An antibody Fv against a Haladaptatus transcriptional regulator

Our target was a transcriptional regulator from an unclassified Haladaptatus, and the sequence may represent just one domain of it. The site consisted of helical surface and the adjoining loops.

The target sequence: MCDSRGDPASEYETGVERAVLQTLADSTPRHAMEIADAVSHHPITVERACSRLVERGHIRSLTGGYFERTERGERLLDARAEVRI

The starting Fv, heavy and light variable domains: VH: DVQLQESGPSLVKPSQTLSLTCSVTGDSVTNGYWSWIRKFPGNRLEYMGFVNYIGSIFYNPSLKSRISITRDTSKNQYYLDLNSVTTEDTATYYCANGPGDYWGQGTLVTVSA VL: DIVLTQSPATLSVTPGNSVSLSCRASQSIEDYLHWYQQKSHESPRLLIKYATERESGIPSRFSGSGSGTDFTLSINSVETEDFGMYFCQQTVESLVTFGGGTKLEIK

Computed backbone of the complex, before any changes:
Amino acid sequence: MCDSRGDPASEYETGVERAVLQTLADSTPRHAMEIADAVSHHPITVERACSRLVERGHIRSLTGGYFERTERGERLLDARAEVRI
Amino acid sequence: DVQLQESGPSLVKPSQTLSLTCSVTGDSVTNGYWSWIRKFPGNRLEYMGFVNYIGSIFYNPSLKSRISITRDTSKNQYYLDLNSVTTEDTATYYCANGPGDYWGQGTLVTVSA
Amino acid sequence: DIVLTQSPATLSVTPGNSVSLSCRASQSIEDYLHWYQQKSHESPRLLIKYATERESGIPSRFSGSGSGTDFTLSINSVETEDFGMYFCQQTVESLVTFGGGTKLEIK
Repeated sequence: MCDSRGDPASEYETGVERAVLQTLADSTPRHAMEIADAVSHHPITVERACSRLVERGHIRSLTGGYFERTERGERLLDARAEVRI
Repeated sequence: DVQLQESGPSLVKPSQTLSLTCSVTGDSVTNGYWSWIRKFPGNRLEYMGFVNYIGSIFYNPSLKSRISITRDTSKNQYYLDLNSVTTEDTATYYCANGPGDYWGQGTLVTVSA
Repeated sequence: DIVLTQSPATLSVTPGNSVSLSCRASQSIEDYLHWYQQKSHESPRLLIKYATERESGIPSRFSGSGSGTDFTLSINSVETEDFGMYFCQQTVESLVTFGGGTKLEIK
């Protein structure tokens, strides 16, 4: 049963997905293989995490297997940082 | 449909290099990920490593000093070299697409004097 | 390394009955858990990916459940062609690891 409060993206973010998003926190596009190396996860796992983040609008897919963070993805990272304080 | 087939010697002497070929049909070795996996007597599976679509390589750290995975895109093949083998390397060797979406038939390699 | 522990090691069942196979991970692997079947003298065959997603061509009597550290493969109404070895596999880390297997055999 879904939570009725209306921010399902932060409620369903996984640890792998957050690690991927964090590698894209600057404005530099990164290749899926570069992301996989940075997070020490299997490339197939990273590619699936990227697909889910694209589906939710937190990152966007670019030509050649590159990804970059969207403004919506930036807000998700900022919300997580504020909660930790 | 992707098909993979291992080929190479079934018997290798200790201290030699074990060399296997995986021939791929139904897809290009320049797409996706291409793995080597082995199964020891007693049903233990060990992931050995992969080569991916941009040519990047991962090796199991326990094998890193002895293993080499390469590919030949013109022949649509990829290869396993395992140096300095011992009887503990006796296993059935499989090539596989990705982490195991499709597997080859498997080839038993025995390391014996 | 992420260790996957499968239980039981051997499961004896009469065809037509249902069974559950367990796989437990030494740390959370989220849903990056996959199930394989290997019959005698055959290569492993992917059954379930990402804990619950049945692969194309796999009979509906196979289903997977779980997330995090505890995972189950269920086989409803076991058929004679289902006997063999079953392995779980994690892909969350670059070093892929497998469980030790469960042998499903006729009672």

I'll mark the binder's heavy-chain residues H: and its light-chain residues L:, leaving target residues without a prefix. Numbering runs sequentially along each chain and follows no antibody scheme. All the structures and outcomes were computed, and none was measured at the bench.

At the center of the site, a loop carrying Ser40, His41 and His42 led into a helix bearing Pro43, Ile44, Thr45, Glu47, Arg48 and Ala49. Thr14, Gly15 and Val16 flanked it on the light-chain side, and His31 and Met33 on the heavy-chain side. Each step began from the best design so far and was compared with it.

Step 1. We began with H:Tyr53Phe and L:Ser94Tyr. The tyrosine, in CDR-H2, hydrogen-bonded to Glu47, and the serine, in CDR-L3, to the backbone of His41. I'd call this pair a heavy loser for predicted binding, and it was dropped. No reliable pose emerged. Phenylalanine has no hydroxyl to offer Glu47, and tyrosine may have been too large for the serine's place, but either could have been responsible.

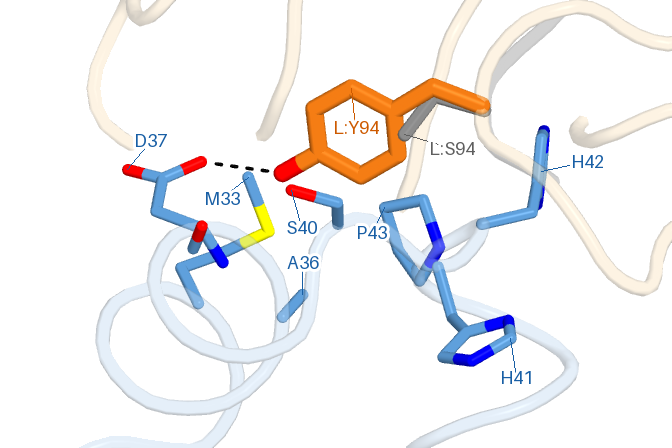
L:Ser94Tyr near Ser40, His41, His42 and Pro43, with the old side chain gray, the new one orange and target residues blue. The close-ups each come from a single predicted structure, whose polar contacts are dashed; only those that persist from model to model count as bonds in the text.

Step 2. Next came L:Tyr32Trp in CDR-L1, where the tyrosine ring rested against Val16 and Thr45. As modeled, the mutation appeared to impair binding severely, so tyrosine stayed. The complex could not be placed with confidence, but my guess is that the larger indole did not fit between those two parts of the site.

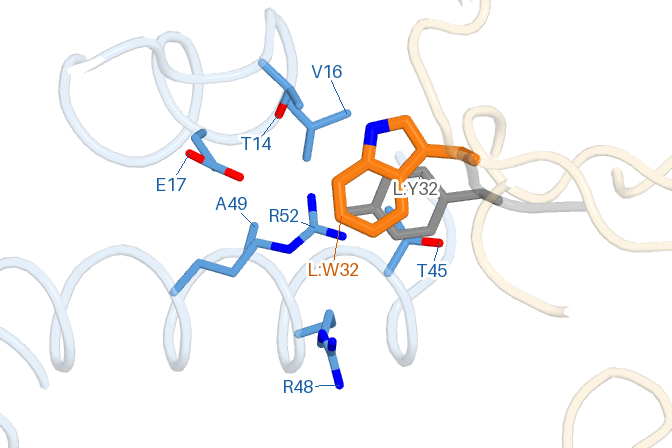
L:Tyr32Trp with Val16, Thr45, Arg48 and Ala49 around it.

Step 3. At the same position, L:Tyr32Glu exchanged the ring lying on Val16 and Thr45 for an acid. This variant was predicted to bind far less tightly than the best design so far and was set aside. Its pose was uncertain. A flexible, charged side chain would presumably cover valine poorly, even with Arg48 nearby.

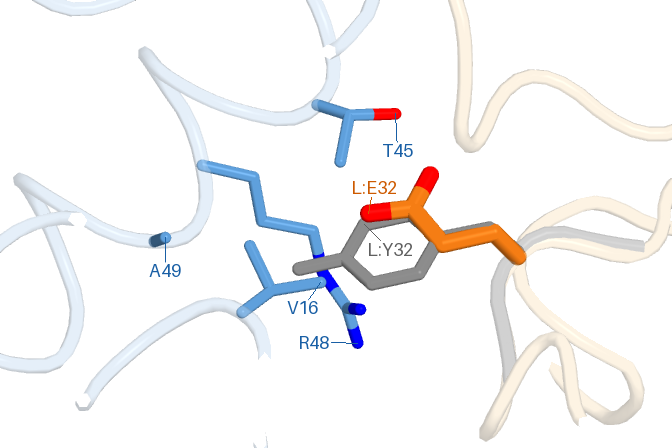
L:Tyr32Glu, laid onto the earlier design's pose, beside Val16, Thr45, Arg48 and Ala49.

Step 4. One residue back, L:Asp31Leu replaced an aspartate that formed a salt bridge with Arg48. With this mutation, the hold on the target was expected to weaken, and we kept the aspartate. There was no dependable pose to inspect. Leucine is of roughly similar size but cannot pair with arginine, so the missing charge is the natural suspect.

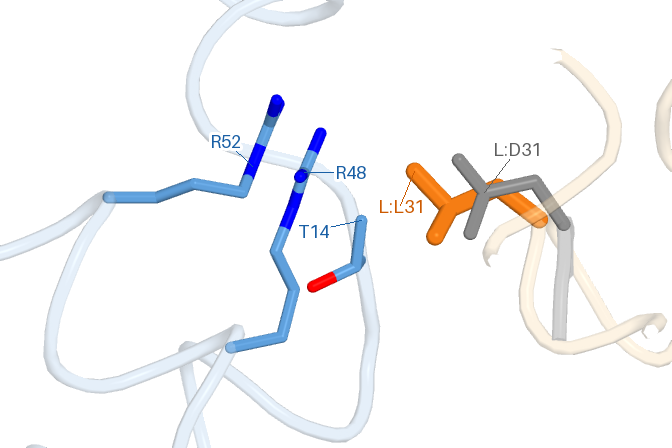
L:Asp31Leu near Thr14, Arg48 and Arg52.

Step 5. Here H:Pro99Phe was combined with L:Glu30Asn. The proline, in CDR-H3, sat against Ile44. The glutamate, in CDR-L1, hydrogen-bonded to Thr14 and the backbone of Gly15 and Val16, and also leaned on Val16. The pair appeared inconsequential for predicted binding and was not adopted. Phenylalanine reached both His42 and Ile44, while the shorter asparagine only grazed the glutamate's former partners. A gain may have offset a loss, or neither may have mattered much.

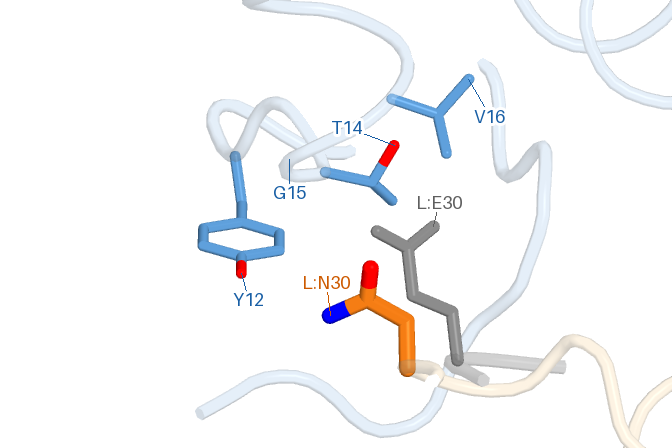
L:Glu30Asn alongside Thr14, Gly15 and Val16.

Step 6. H:Phe50Tyr added a hydroxyl to a CDR-H2 ring that lay against His42 and Pro43. I'd call it neutral for predicted binding, and phenylalanine remained. The tyrosine kept Pro43 but let go of His42, while L:Ser94 picked up a hydrogen bond to the Ser40 backbone. That looked like an even trade.

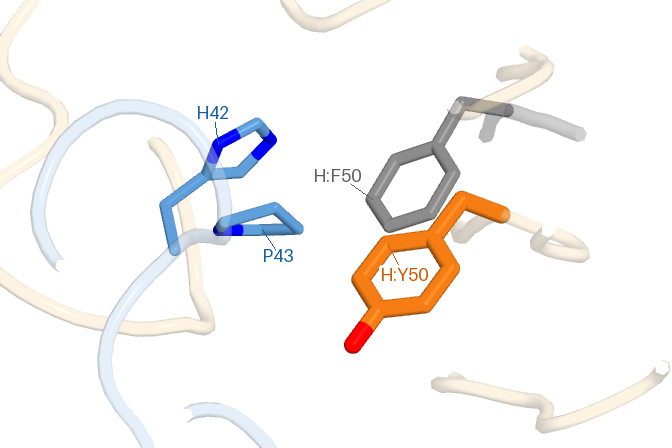
H:Phe50Tyr next to His42 and Pro43.

Step 7. In CDR-L2, L:Tyr50Glu replaced a ring that lay against Arg48. In the model, binding appeared to be badly impaired, and the mutation was discarded. No trustworthy pose came out. An acid beside arginine sounds attractive, but Arg48 already had L:Asp31 and L:Glu53 as partners. Another carboxylate may have crowded like charges together while removing the flat surface that supported the arginine.

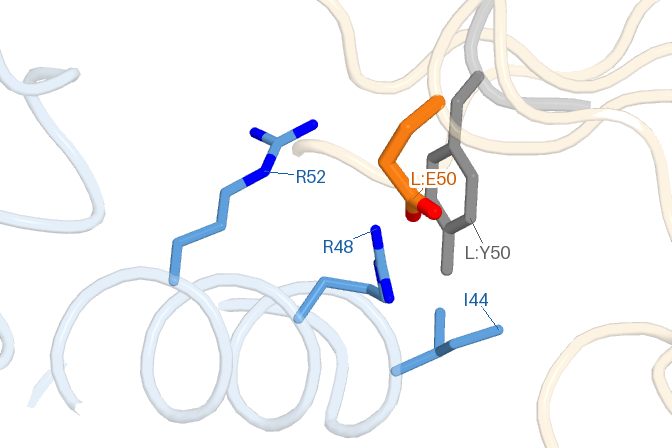
L:Tyr50Glu near Ile44, Arg48 and Arg52.

Step 8. H:Tyr53Gly and H:Ile54Leu changed neighbors in CDR-H2. The tyrosine donated its hydrogen bond to Glu47, and the isoleucine just brushed His31 and Met33. This variant was computed to bind less tightly than the best design so far, so it went no further. The pose was unresolved. I suspect the glycine, which removed the hydrogen-bonding side chain and could have loosened the loop, though it was not tested alone.

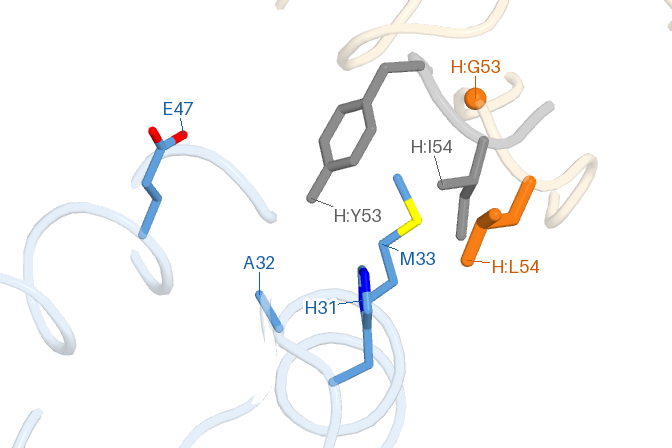
H:Tyr53Gly and H:Ile54Leu facing His31, Ala32, Met33 and Glu47.

Step 9. L:Tyr32Leu put an aliphatic side chain where the ring met Val16 and Thr45. With it, the predicted association weakened sharply, and tyrosine was retained. Again the model gave no convincing pose. Taken with tryptophan and glutamate, this suggested that hydrophobicity alone was not enough, and that the position depended on tyrosine's particular size and shape.

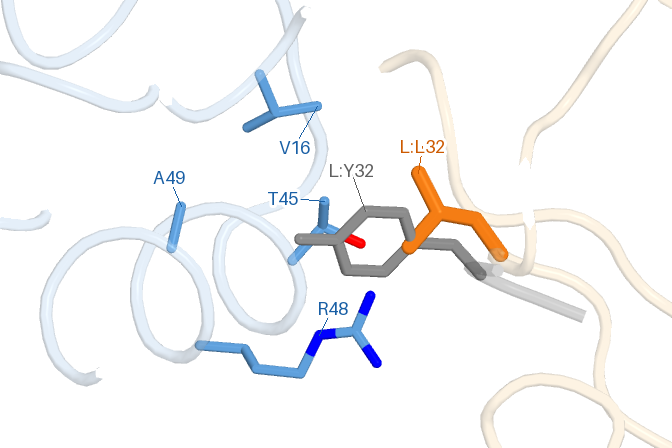
L:Tyr32Leu beside Val16, Thr45, Arg48 and Ala49.

Step 10. H:Pro99Val came with L:Ser94Thr, changing the proline on Ile44 and the serine bonded to the His41 backbone. Together they appeared beneficial to predicted binding, and both were carried forward in the new best design so far. Threonine preserved the hydrogen bond and also pressed against His42, and valine lay against His42 instead of Ile44. Snugger packing around that histidine is a plausible reason, although I can't divide the credit.

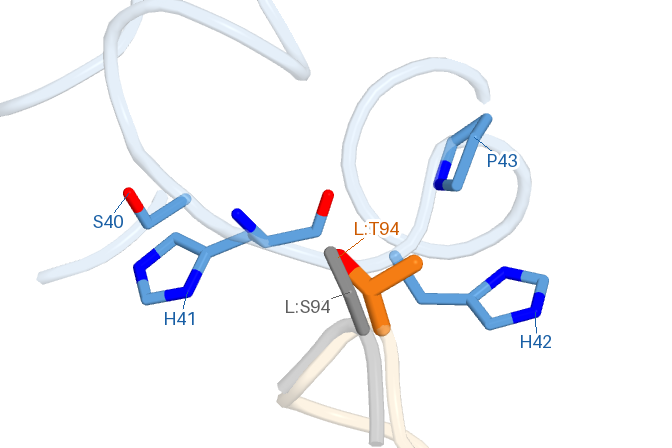
L:Ser94Thr with Ser40, His41, His42 and Pro43.

Step 11. H:Asn52Lys and L:Tyr50Arg introduced positive charges on both chains. The CDR-H2 asparagine skimmed Met33, and the tyrosine supported Arg48. I'd call the combination a big loser in predicted affinity, and we left it behind. It yielded no credible pose. Arginine facing Arg48 could have been repelled, and it removed the same ring as step 7, but the lysine may also have contributed.

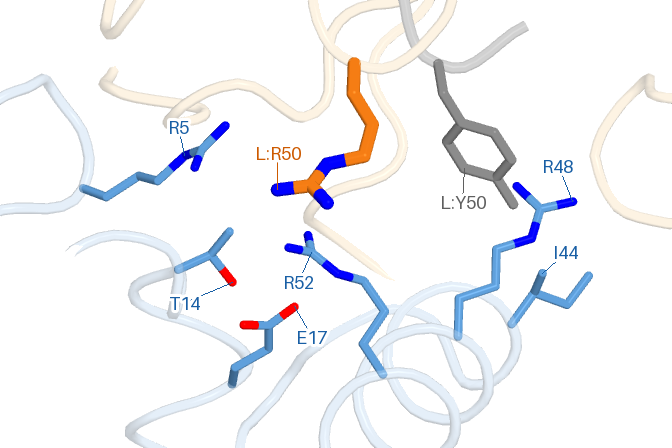
L:Tyr50Arg near Ile44, Arg48 and Arg52.

Step 12. In CDR-L3, L:Glu93Ser shortened a residue that made only glancing contact with Ser40, His41 and His42. The modeled mutation appeared to enhance binding, and it joined the best design so far. Serine touched His41 and His42 only lightly, so the contacts did not explain the gain. Perhaps it helped to remove a charge that sat near the interface without a firm partner.

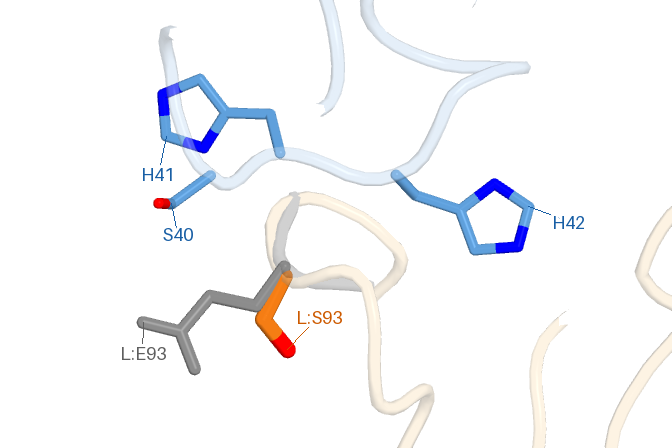
L:Glu93Ser beside Ser40, His41 and His42.

Step 13. H:Gly98Asn gave a side chain to a CDR-H3 position that scarcely reached Ile44. The variant was predicted to bind about as tightly as the best design so far, which stayed unchanged. Asparagine did settle against Ile44, but a polar amide probably had little to gain from a hydrocarbon partner.

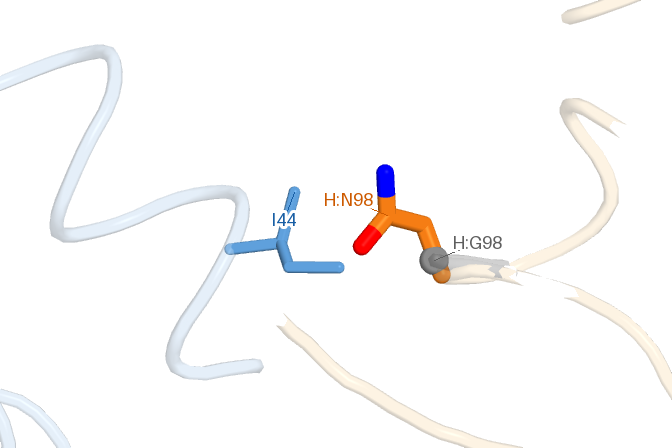
H:Gly98Asn next to Ile44.

Step 14. H:Asn52Asp was paired with L:Ser93Trp. Both old residues were marginal contacts, the asparagine with Met33 and the serine with His41 and His42. With both applied, binding was expected to weaken, and neither was kept. Aspartate now lay against Met33, tryptophan covered Ser40 and His41, and L:Thr94 gained hydrogen bonds to the Ser40 backbone. However, H:Tyr53 lost its bond to Glu47, and L:Thr94 came off His42. The new contacts apparently failed to make up for those they displaced.

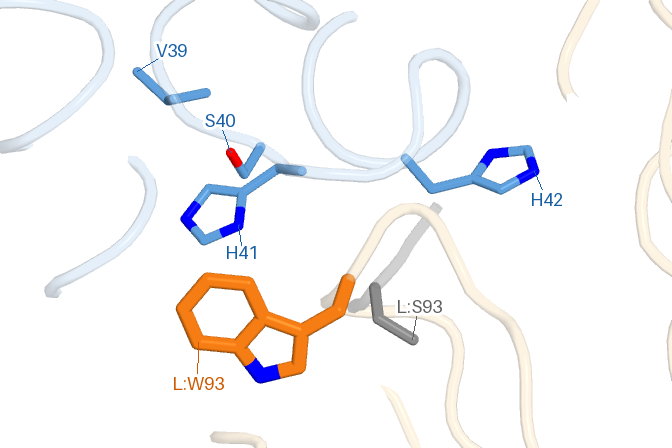
L:Ser93Trp alongside Val39, Ser40, His41 and His42.

Step 15. H:Phe50Trp and H:Tyr53Glu altered the ring on His42 and Pro43 and the hydrogen-bond donor to Glu47. They appeared highly detrimental to predicted binding and were rejected. Tryptophan held only Pro43, and His42 gained L:Val96 as a contact but lost L:Thr94. The new glutamate sat close to Glu47, turning a hydrogen bond into a meeting of like charges. That is my leading explanation, though the tryptophan's share is unknown.

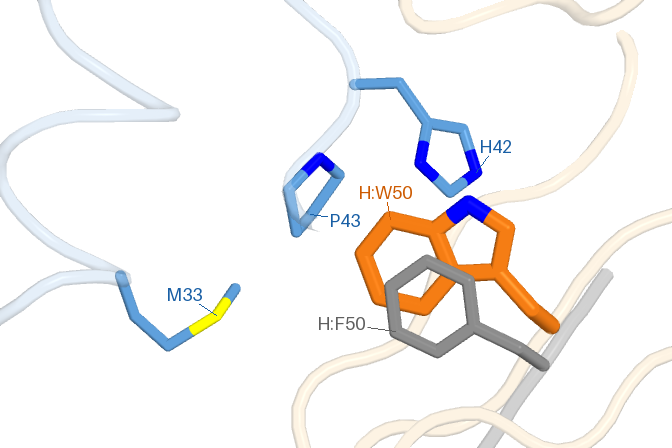
H:Phe50Trp near Met33, His42 and Pro43.

Step 16. H:Tyr33Arg was made with H:Ser56Thr. The CDR-H1 tyrosine spanned Pro43, Ile44 and Glu47 and hydrogen-bonded to that glutamate, whereas the CDR-H2 serine hardly met Met33. I'd call this pair a major loser for computed binding, and it was not taken up. The pose was too uncertain to read. Arginine might pair with Glu47, but would probably replace the ring's packing poorly, making it the likelier cause.

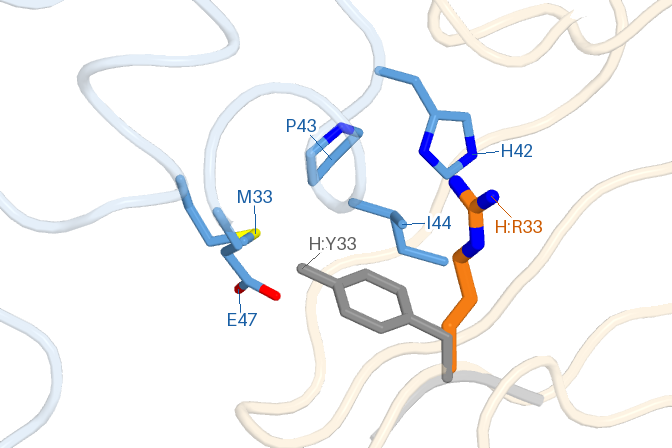
H:Tyr33Arg, laid onto the earlier design's pose, with Pro43, Ile44 and Glu47.

Step 17. L:Tyr32Glu returned, now with the mutations from steps 10 and 12 in place, again replacing the ring on Val16 and Thr45. As modeled, it appeared to impair binding greatly, and tyrosine stayed. This time there was a pose to examine. Glutamate lay against Thr45, hydrogen-bonded to it and formed a salt bridge with Arg48. But L:Glu53 lost its own bridge to Arg48, both this position and L:Glu30 lost their packing on Val16, and L:Thr94 slipped off His42. The new salt bridge seemingly just displaced an existing one, at the cost of packing.

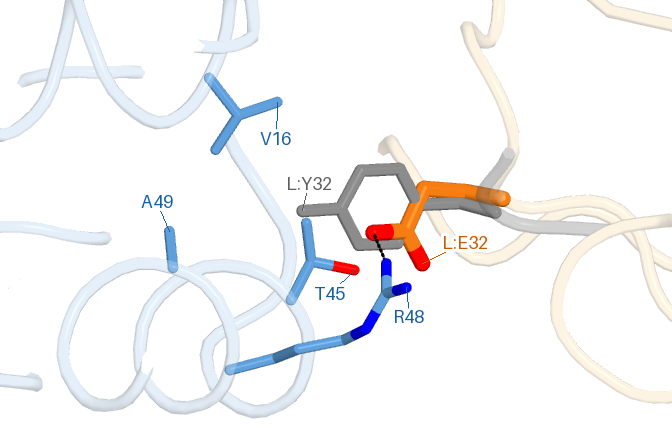
L:Tyr32Glu among Val16, Thr45, Arg48 and Ala49.

Step 18. L:Val96Gln lengthened a CDR-L3 residue that only brushed His42. This variant was predicted to bind less tightly than the best design so far, so valine remained. Glutamine lay against His42 and hydrogen-bonded to it, while H:Tyr33 gained contact with His42 and H:Val99 with Ile44. Those gains did not explain the outcome, though burying a polar amide may have carried a cost.

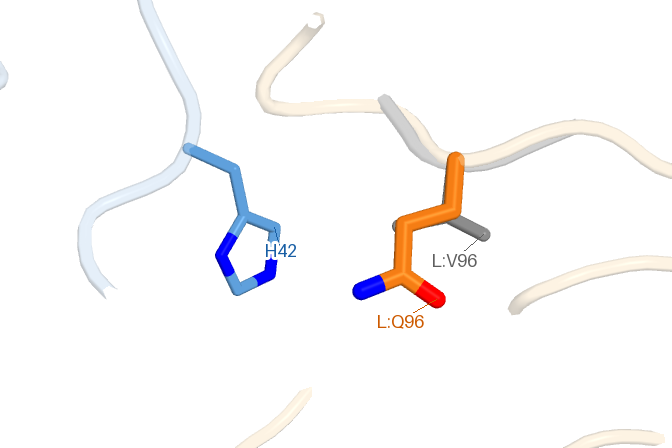
L:Val96Gln next to His42.

The best design overall was the one from step 12, carrying H:Pro99Val, L:Glu93Ser and L:Ser94Thr. It was predicted to bind far better than the starting Fv, with moderate confidence in the modeled interface. H:Val99 was not among the main contacts in the final model, so its role remained uncertain.

The final sequences: VH: DVQLQESGPSLVKPSQTLSLTCSVTGDSVTNGYWSWIRKFPGNRLEYMGFVNYIGSIFYNPSLKSRISITRDTSKNQYYLDLNSVTTEDTATYYCANGVGDYWGQGTLVTVSA VL: DIVLTQSPATLSVTPGNSVSLSCRASQSIEDYLHWYQQKSHESPRLLIKYATERESGIPSRFSGSGSGTDFTLSINSVETEDFGMYFCQQTVSTLVTFGGGTKLEIK

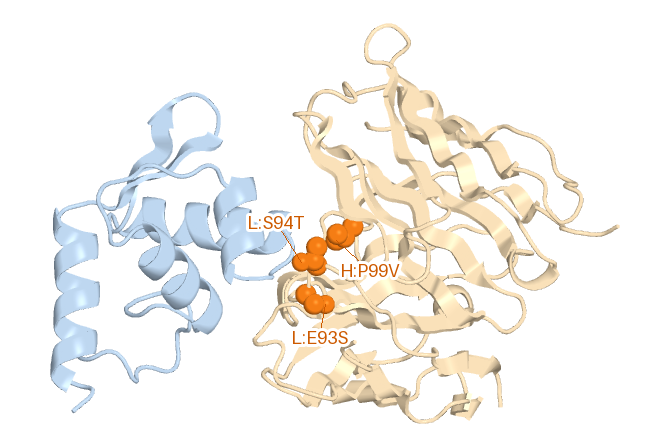
The whole final complex, with the target pale blue, the binder pale orange and side chains that differ from the start as orange spheres.

So what did this target want? The predictions favored tyrosine at L:32 against Val16 and Thr45, and another at L:50 against Arg48, with the acids L:Asp31 and L:Glu53 pairing with that arginine. On the heavy chain, they favored keeping H:Tyr33 and H:Tyr53 as hydrogen-bond donors to Glu47, although those were only changed alongside other mutations. At H:50, phenylalanine and tyrosine served about equally against Pro43. L:Glu30 bonded to the stretch from Thr14 to Val16, but was not shown to be essential.

Along His41 and His42, the predictions favored compact side chains: serine at L:93, valine at L:96, and threonine at L:94 together with valine at H:99. These surrounded backbone hydrogen bonds from L:Thr91 to Thr45 and from L:Val92 to both histidines. The models argued against trading the tyrosine rings for charges, placing an acid beside Glu47, and pursuing new contacts that displaced established ones.